# Side-chain swaps in a nanobody against a Rhodospirillaceae GTP-binding protein

The target was a GTP-binding protein from a Rhodospirillaceae bacterium, or possibly one domain of it: MGTHHDLAQDFPELKDDIHAMKMADAHFRRLAEEYEAVCKELHRAQDGAGVMDDAHAEELKKQRVTLKDDLFAMLRLHQAAQQKAAV

The starting binder was a nanobody (VHH) of 117 residues: QVQLVESGGGLVQAGDSLRLSCAASGRTDSIRVMGWFRQAPGKERERVASIFVPGGRIDYADSVKGRFTISRDNAKRTLYLQMNTLKPEDTAVYYCAAYTFSGDVYWGQGTQVTVSS

The site was mostly helical. The target offered a nonpolar stretch of A73, M74, L77, A80 and A81, bordered by polar residues such as D25, H27, D70 and R76. The nanobody covered it with both CDR loops and framework. Numbering here is sequential along each chain and follows no antibody scheme.

All structures and outcomes below were computed, and it would take experiments to confirm them. Each step was made on the best design so far, called the reference, and compared with it.

## Step 1: G103A

The calculation was indifferent to G103A in CDR3. Glycine and alanine both hydrogen-bonded to target R76 through the backbone, an interaction that needs no side chain. The starting design remained the reference.

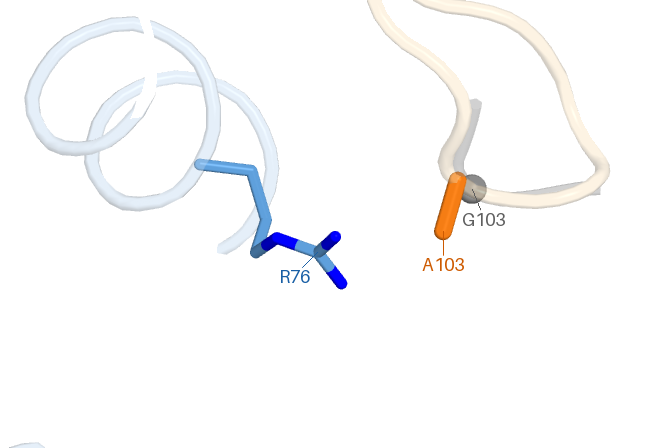
G103A beside target R76, with the old side chain in gray, the new one in orange and target residues in blue. Only one of the repeated predictions is pictured each time, with dashes for its possible hydrogen bonds; the text follows the consensus of the predictions, so the two can differ.

## Step 2: F52W

F52W in CDR2 came out about even and was not kept. Phenylalanine lay against target D70 and M74, and tryptophan also reached A73. The larger ring evidently fitted but brought no predicted advantage.

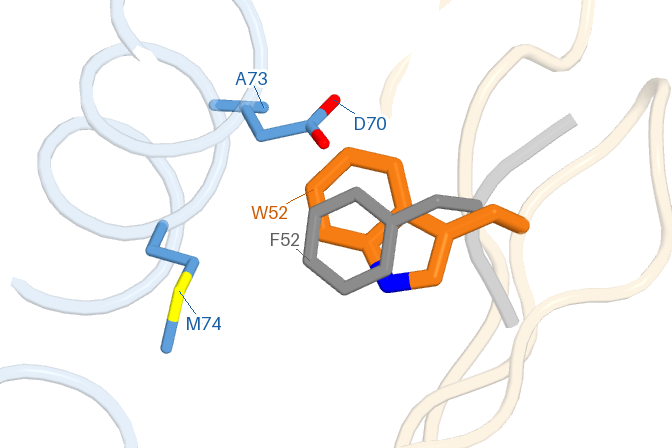
F52W with target D70, A73 and M74.

## Step 3: S30R

S30R in CDR1 was neither favored nor disfavored, so serine stayed. Neither residue made a lasting contact with the target, which probably explains why the added charge mattered so little.

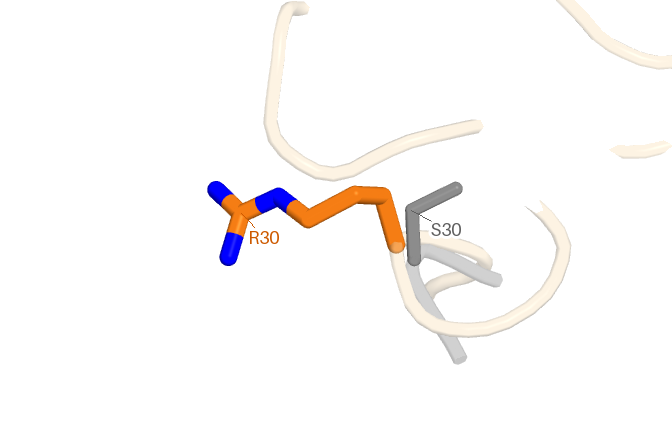
S30R, with no target residue near enough to be drawn.

## Step 4: Y99H

The calculation strongly disfavored Y99H in CDR3. Tyrosine had rested on target A73, R76 and L77, whereas the histidine variant could not be placed reliably. A smaller, more polar ring may cover this patch poorly, and tyrosine was retained.

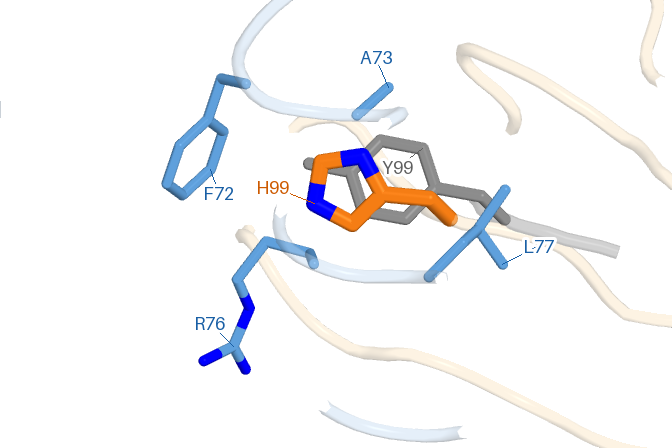
Y99H with target F72, A73, R76 and L77.

## Step 5: V33A

V33A in CDR1 was favored and became the reference. Valine had pressed against target L77, while alanine only grazed A73 and L77. Binder F52 gained contact with target A73, so trimming the side chain may have let its neighbors settle closer. The gain came even though binder R45 now sat near another positive charge, target K84.

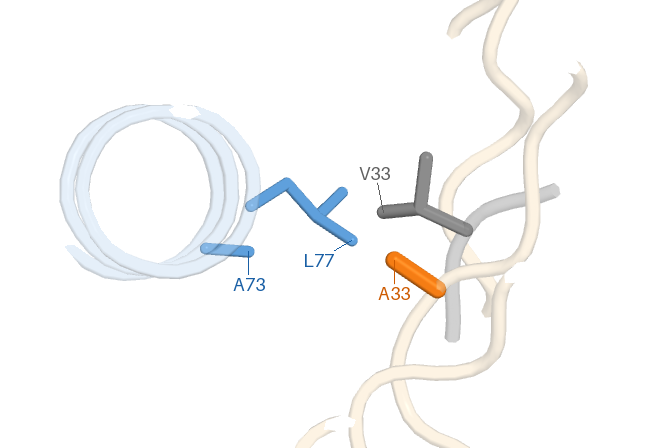
V33A with target A73 and L77.

## Step 6: P54R

P54R in CDR2 was disfavored and dropped. Proline had made no consistent target contact, and arginine packed against target D69 and formed a salt bridge with it. However, binder R32 lost its contact with D69 and its salt bridge to target D70. The arginines may have competed for one acidic patch, at a cost that outweighed the separation of binder R45 from target K84.

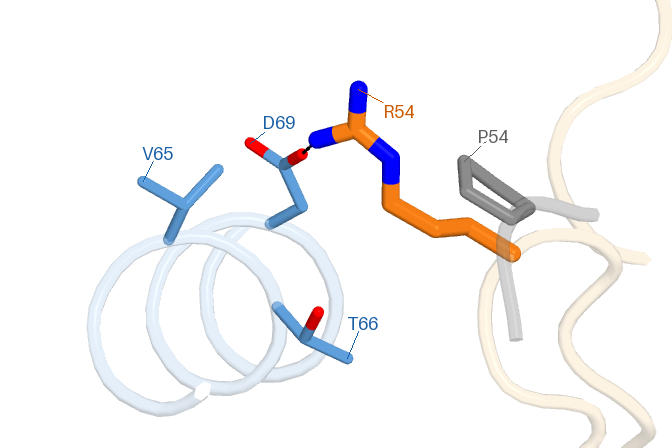
P54R with target V65, T66 and D69.

## Step 7: D59G

The calculation favored D59G in CDR2, which joined V33A in the reference. Aspartate had leaned on target H27, which glycine hardly reached, but binder R47 gained packing against target H27 and M74. Removing the aspartate plausibly freed that framework arginine to lie against the target.

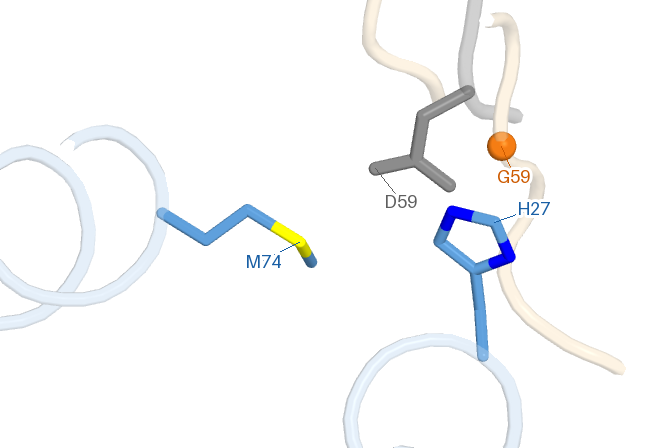
D59G with target H27 and M74.

## Step 8: V105M

V105M in CDR3 was heavily disfavored and discarded. Valine had fitted against target L77 and A80, and with methionine no dependable binding arrangement emerged. The longer chain may not fit where the nanobody comes so close to the helix.

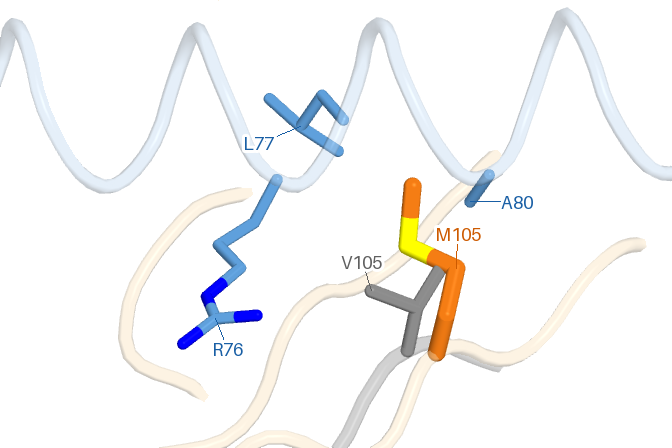
V105M with target R76, L77 and A80.

## Step 9: A97Y

A97Y in CDR3 was disfavored by a wide margin, and alanine stayed. It had only brushed target L77, while tyrosine packed against it. That added contact does not explain the loss, though crowding by the ring is a possibility.

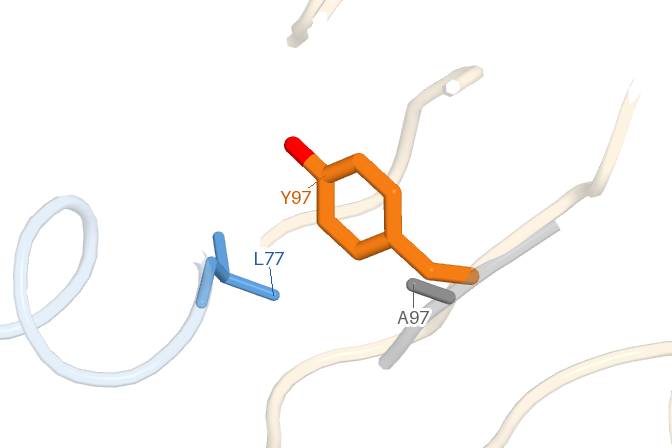
A97Y with target L77.

## Step 10: F52G and A97R

Together, F52G and A97R were strongly disfavored, and neither was kept. The variant had no trustworthy modelled position on the target. Glycine removed the ring that had covered target D70, A73 and M74, while arginine put bulk and charge at a position near target L77. Either swap, or both, could have been responsible.

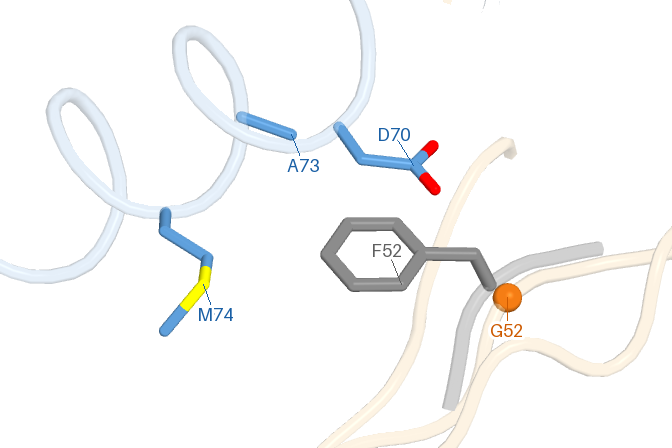
F52G with target D70, A73 and M74, with the variant laid onto the earlier design's pose.

## Step 11: V105A

The calculation sharply disfavored V105A, leaving valine in place. Alanine barely reached target L77 and A80, where valine had packed. Since methionine had also fared badly, this position seemed to need a side chain close to valine in size.

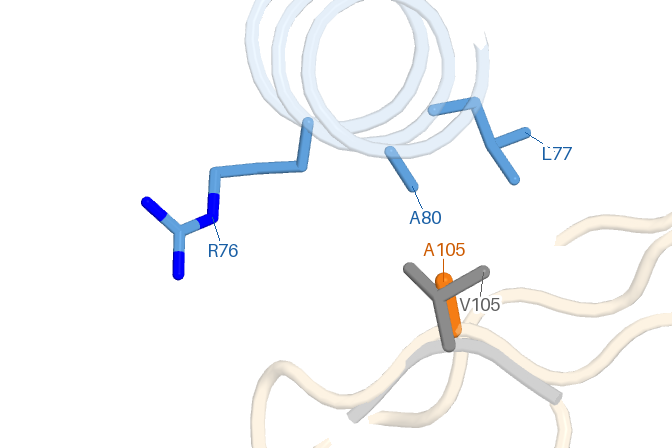
V105A with target R76, L77 and A80.

## Step 12: R57K

R57K in CDR2 was disfavored and set aside. Lysine kept the contact with target L31 but lost the salt bridge to target D70. Positive charge alone was apparently insufficient, perhaps because the bridge needed arginine's reach and broad guanidinium group.

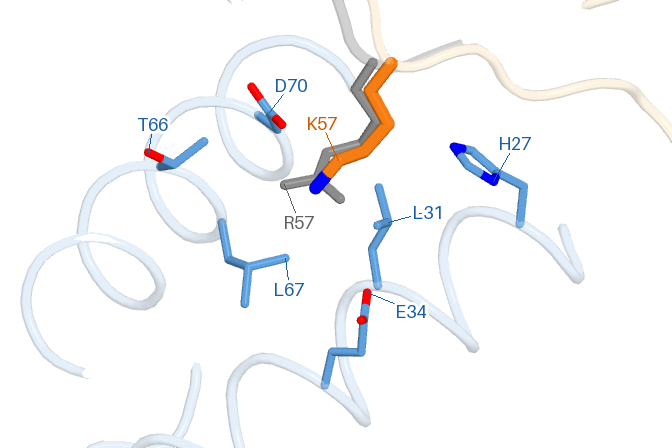
R57K with target H27, L31, E34, T66, L67 and D70.

## Step 13: F52L

F52L was strongly disfavored and not carried forward. Leucine still touched target D70 but gave up A73 and M74. Binder R45 also lost target A81, and binder R47 lost target H27 and M74, suggesting that a poor local fit disturbed the wider interface.

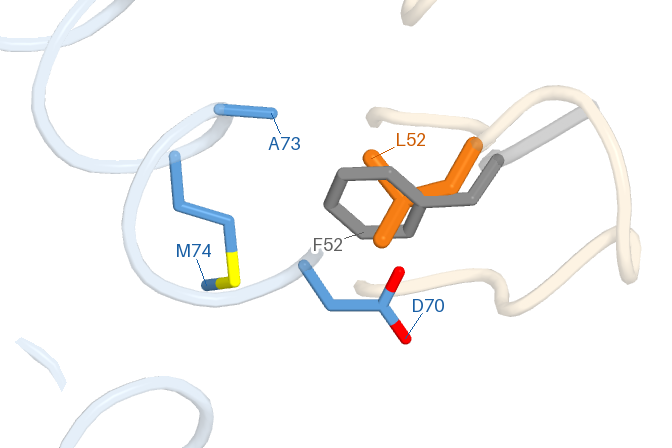
F52L with target D70, A73 and M74.

## Step 14: F52K

The calculation heavily disfavored F52K, so the reference held. Lysine formed a salt bridge with target D70, and binder R57 gained packing there. However, position 52 no longer covered target A73 and M74, and binder R32 lost contact with target D69. The new charge pair seemed a poor exchange for nonpolar packing.

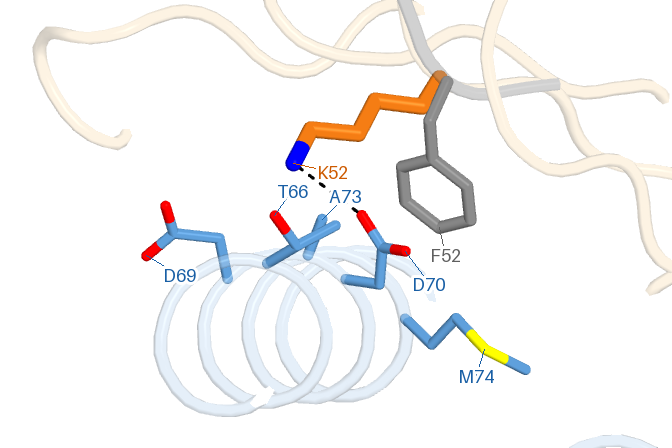
F52K with target T66, D69, D70, A73 and M74.

## Step 15: F52I

F52I was disfavored and left behind. Like leucine, isoleucine touched target D70 but missed A73 and M74. Binder R47 lost its packing on target H27 and M74, and binder V105 lost target L77. Hydrophobicity without enough reach appeared inadequate here.

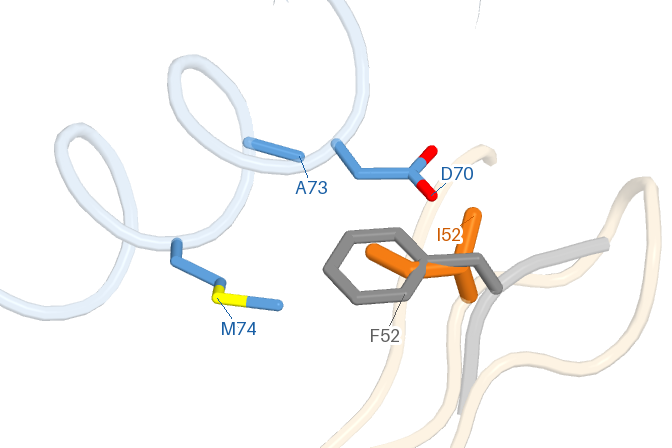
F52I with target D70, A73 and M74.

## Step 16: R32P and F52M

R32P in CDR1 combined with F52M was favored, and both entered the reference. Proline gave up arginine's contact with target D69 and its salt bridge to D70, while methionine preserved the packing on target D70, A73 and M74. Binder R57 traded target L31 for T66, and binder R47 lost target H27.

Methionine's long, flexible chain may reach surface that the branched residues missed, and proline may stiffen its loop. Neither swap was tried alone, so the credit belongs to the pair.

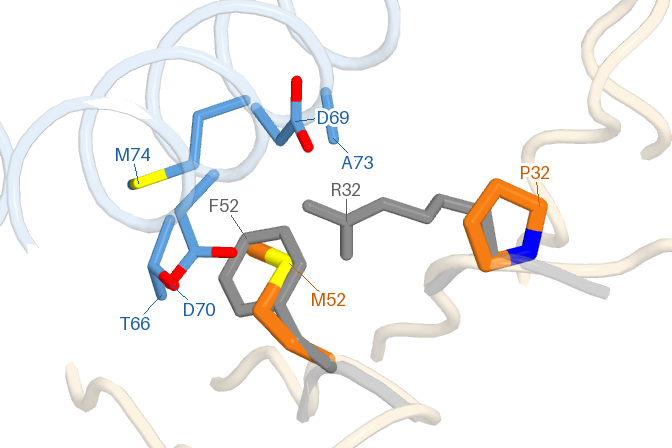
R32P and F52M with target T66, D69, D70, A73 and M74.

## Step 17: A33F and Y99L

The calculation disfavored A33F paired with Y99L, and neither was adopted. Phenylalanine packed against target A73 and L77, which alanine had only skimmed. Leucine kept target A73, R76 and L77 but missed F72, which tyrosine touched in the reference.

Binder F37 lost target A81, while binder R47, R57 and W107 gained target H27, D70 and L77, respectively. Renewed bulk at 33 or the missing ring at 99 could explain the result, but their effects could not be separated.

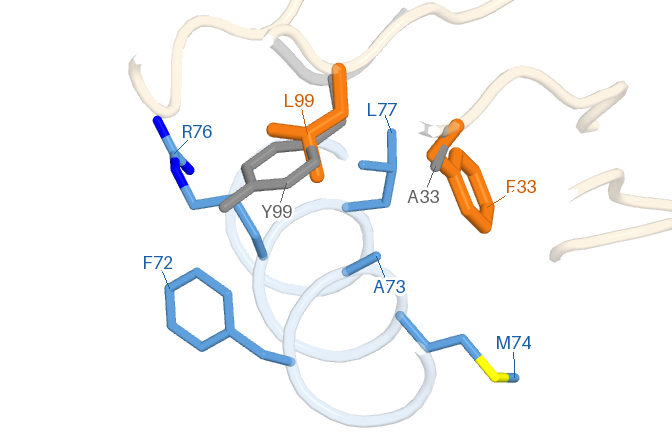
A33F and Y99L with target F72, A73, M74, R76 and L77.

## Step 18: G55S

G55S in CDR2 left the prediction essentially unchanged and was not kept. Glycine had no persistent target contact, whereas serine hydrogen-bonded to target D70. Binder R57 exchanged packing on target T66 for a hydrogen bond and picked up target L31 and L67. The new polar bonds may merely have replaced bonds to water.

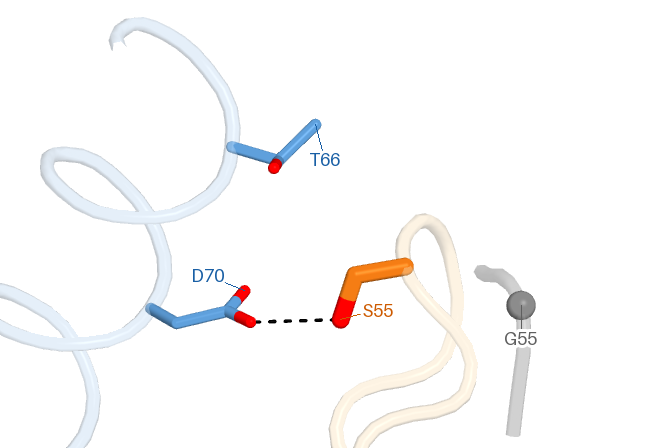
G55S with target T66 and D70.

## The final design

The best design came from step 16 and carried R32P, V33A, F52M and D59G: QVQLVESGGGLVQAGDSLRLSCAASGRTDSIPAMGWFRQAPGKERERVASIMVPGGRIGYADSVKGRFTISRDNAKRTLYLQMNTLKPEDTAVYYCAAYTFSGDVYWGQGTQVTVSS

The calculation strongly favored it over the start, and its interface was predicted with confidence.

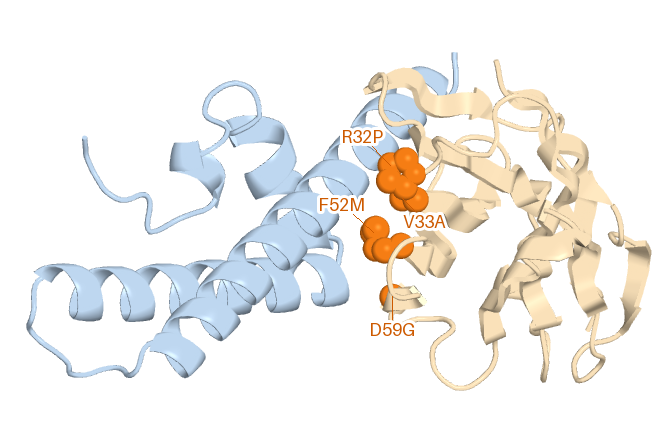
The whole final complex, with the target in pale blue, the binder in pale orange and side chains that differ from the start as orange spheres.

## What this target wants from a binder

The predictions favored close, nonpolar coverage of the target from F72 to A81. Binder Y99 supplied a large ring over target F72, A73, R76 and L77, and binder V105 a compact fit against L77 and A80. Binder position 52 needed a hydrophobic side chain that reached target M74: phenylalanine, tryptophan or, alongside R32P, methionine.

Framework residues F37, R45 and W107 covered the target around L77, A80, A81 and K84, although none was varied. At the edges, binder R57 paired with target D70, where arginine was preferred to lysine. Binder R47 and E44, also never varied, bonded to target D25 and Q82, respectively.

The predictions also favored small residues at binder positions 33, 59 and 97. They argued against histidine at 99, resizing 105, arginine at 54, and leucine, isoleucine or lysine at 52. An added salt bridge or hydrogen bond did not by itself improve predicted binding, particularly when it displaced existing contacts.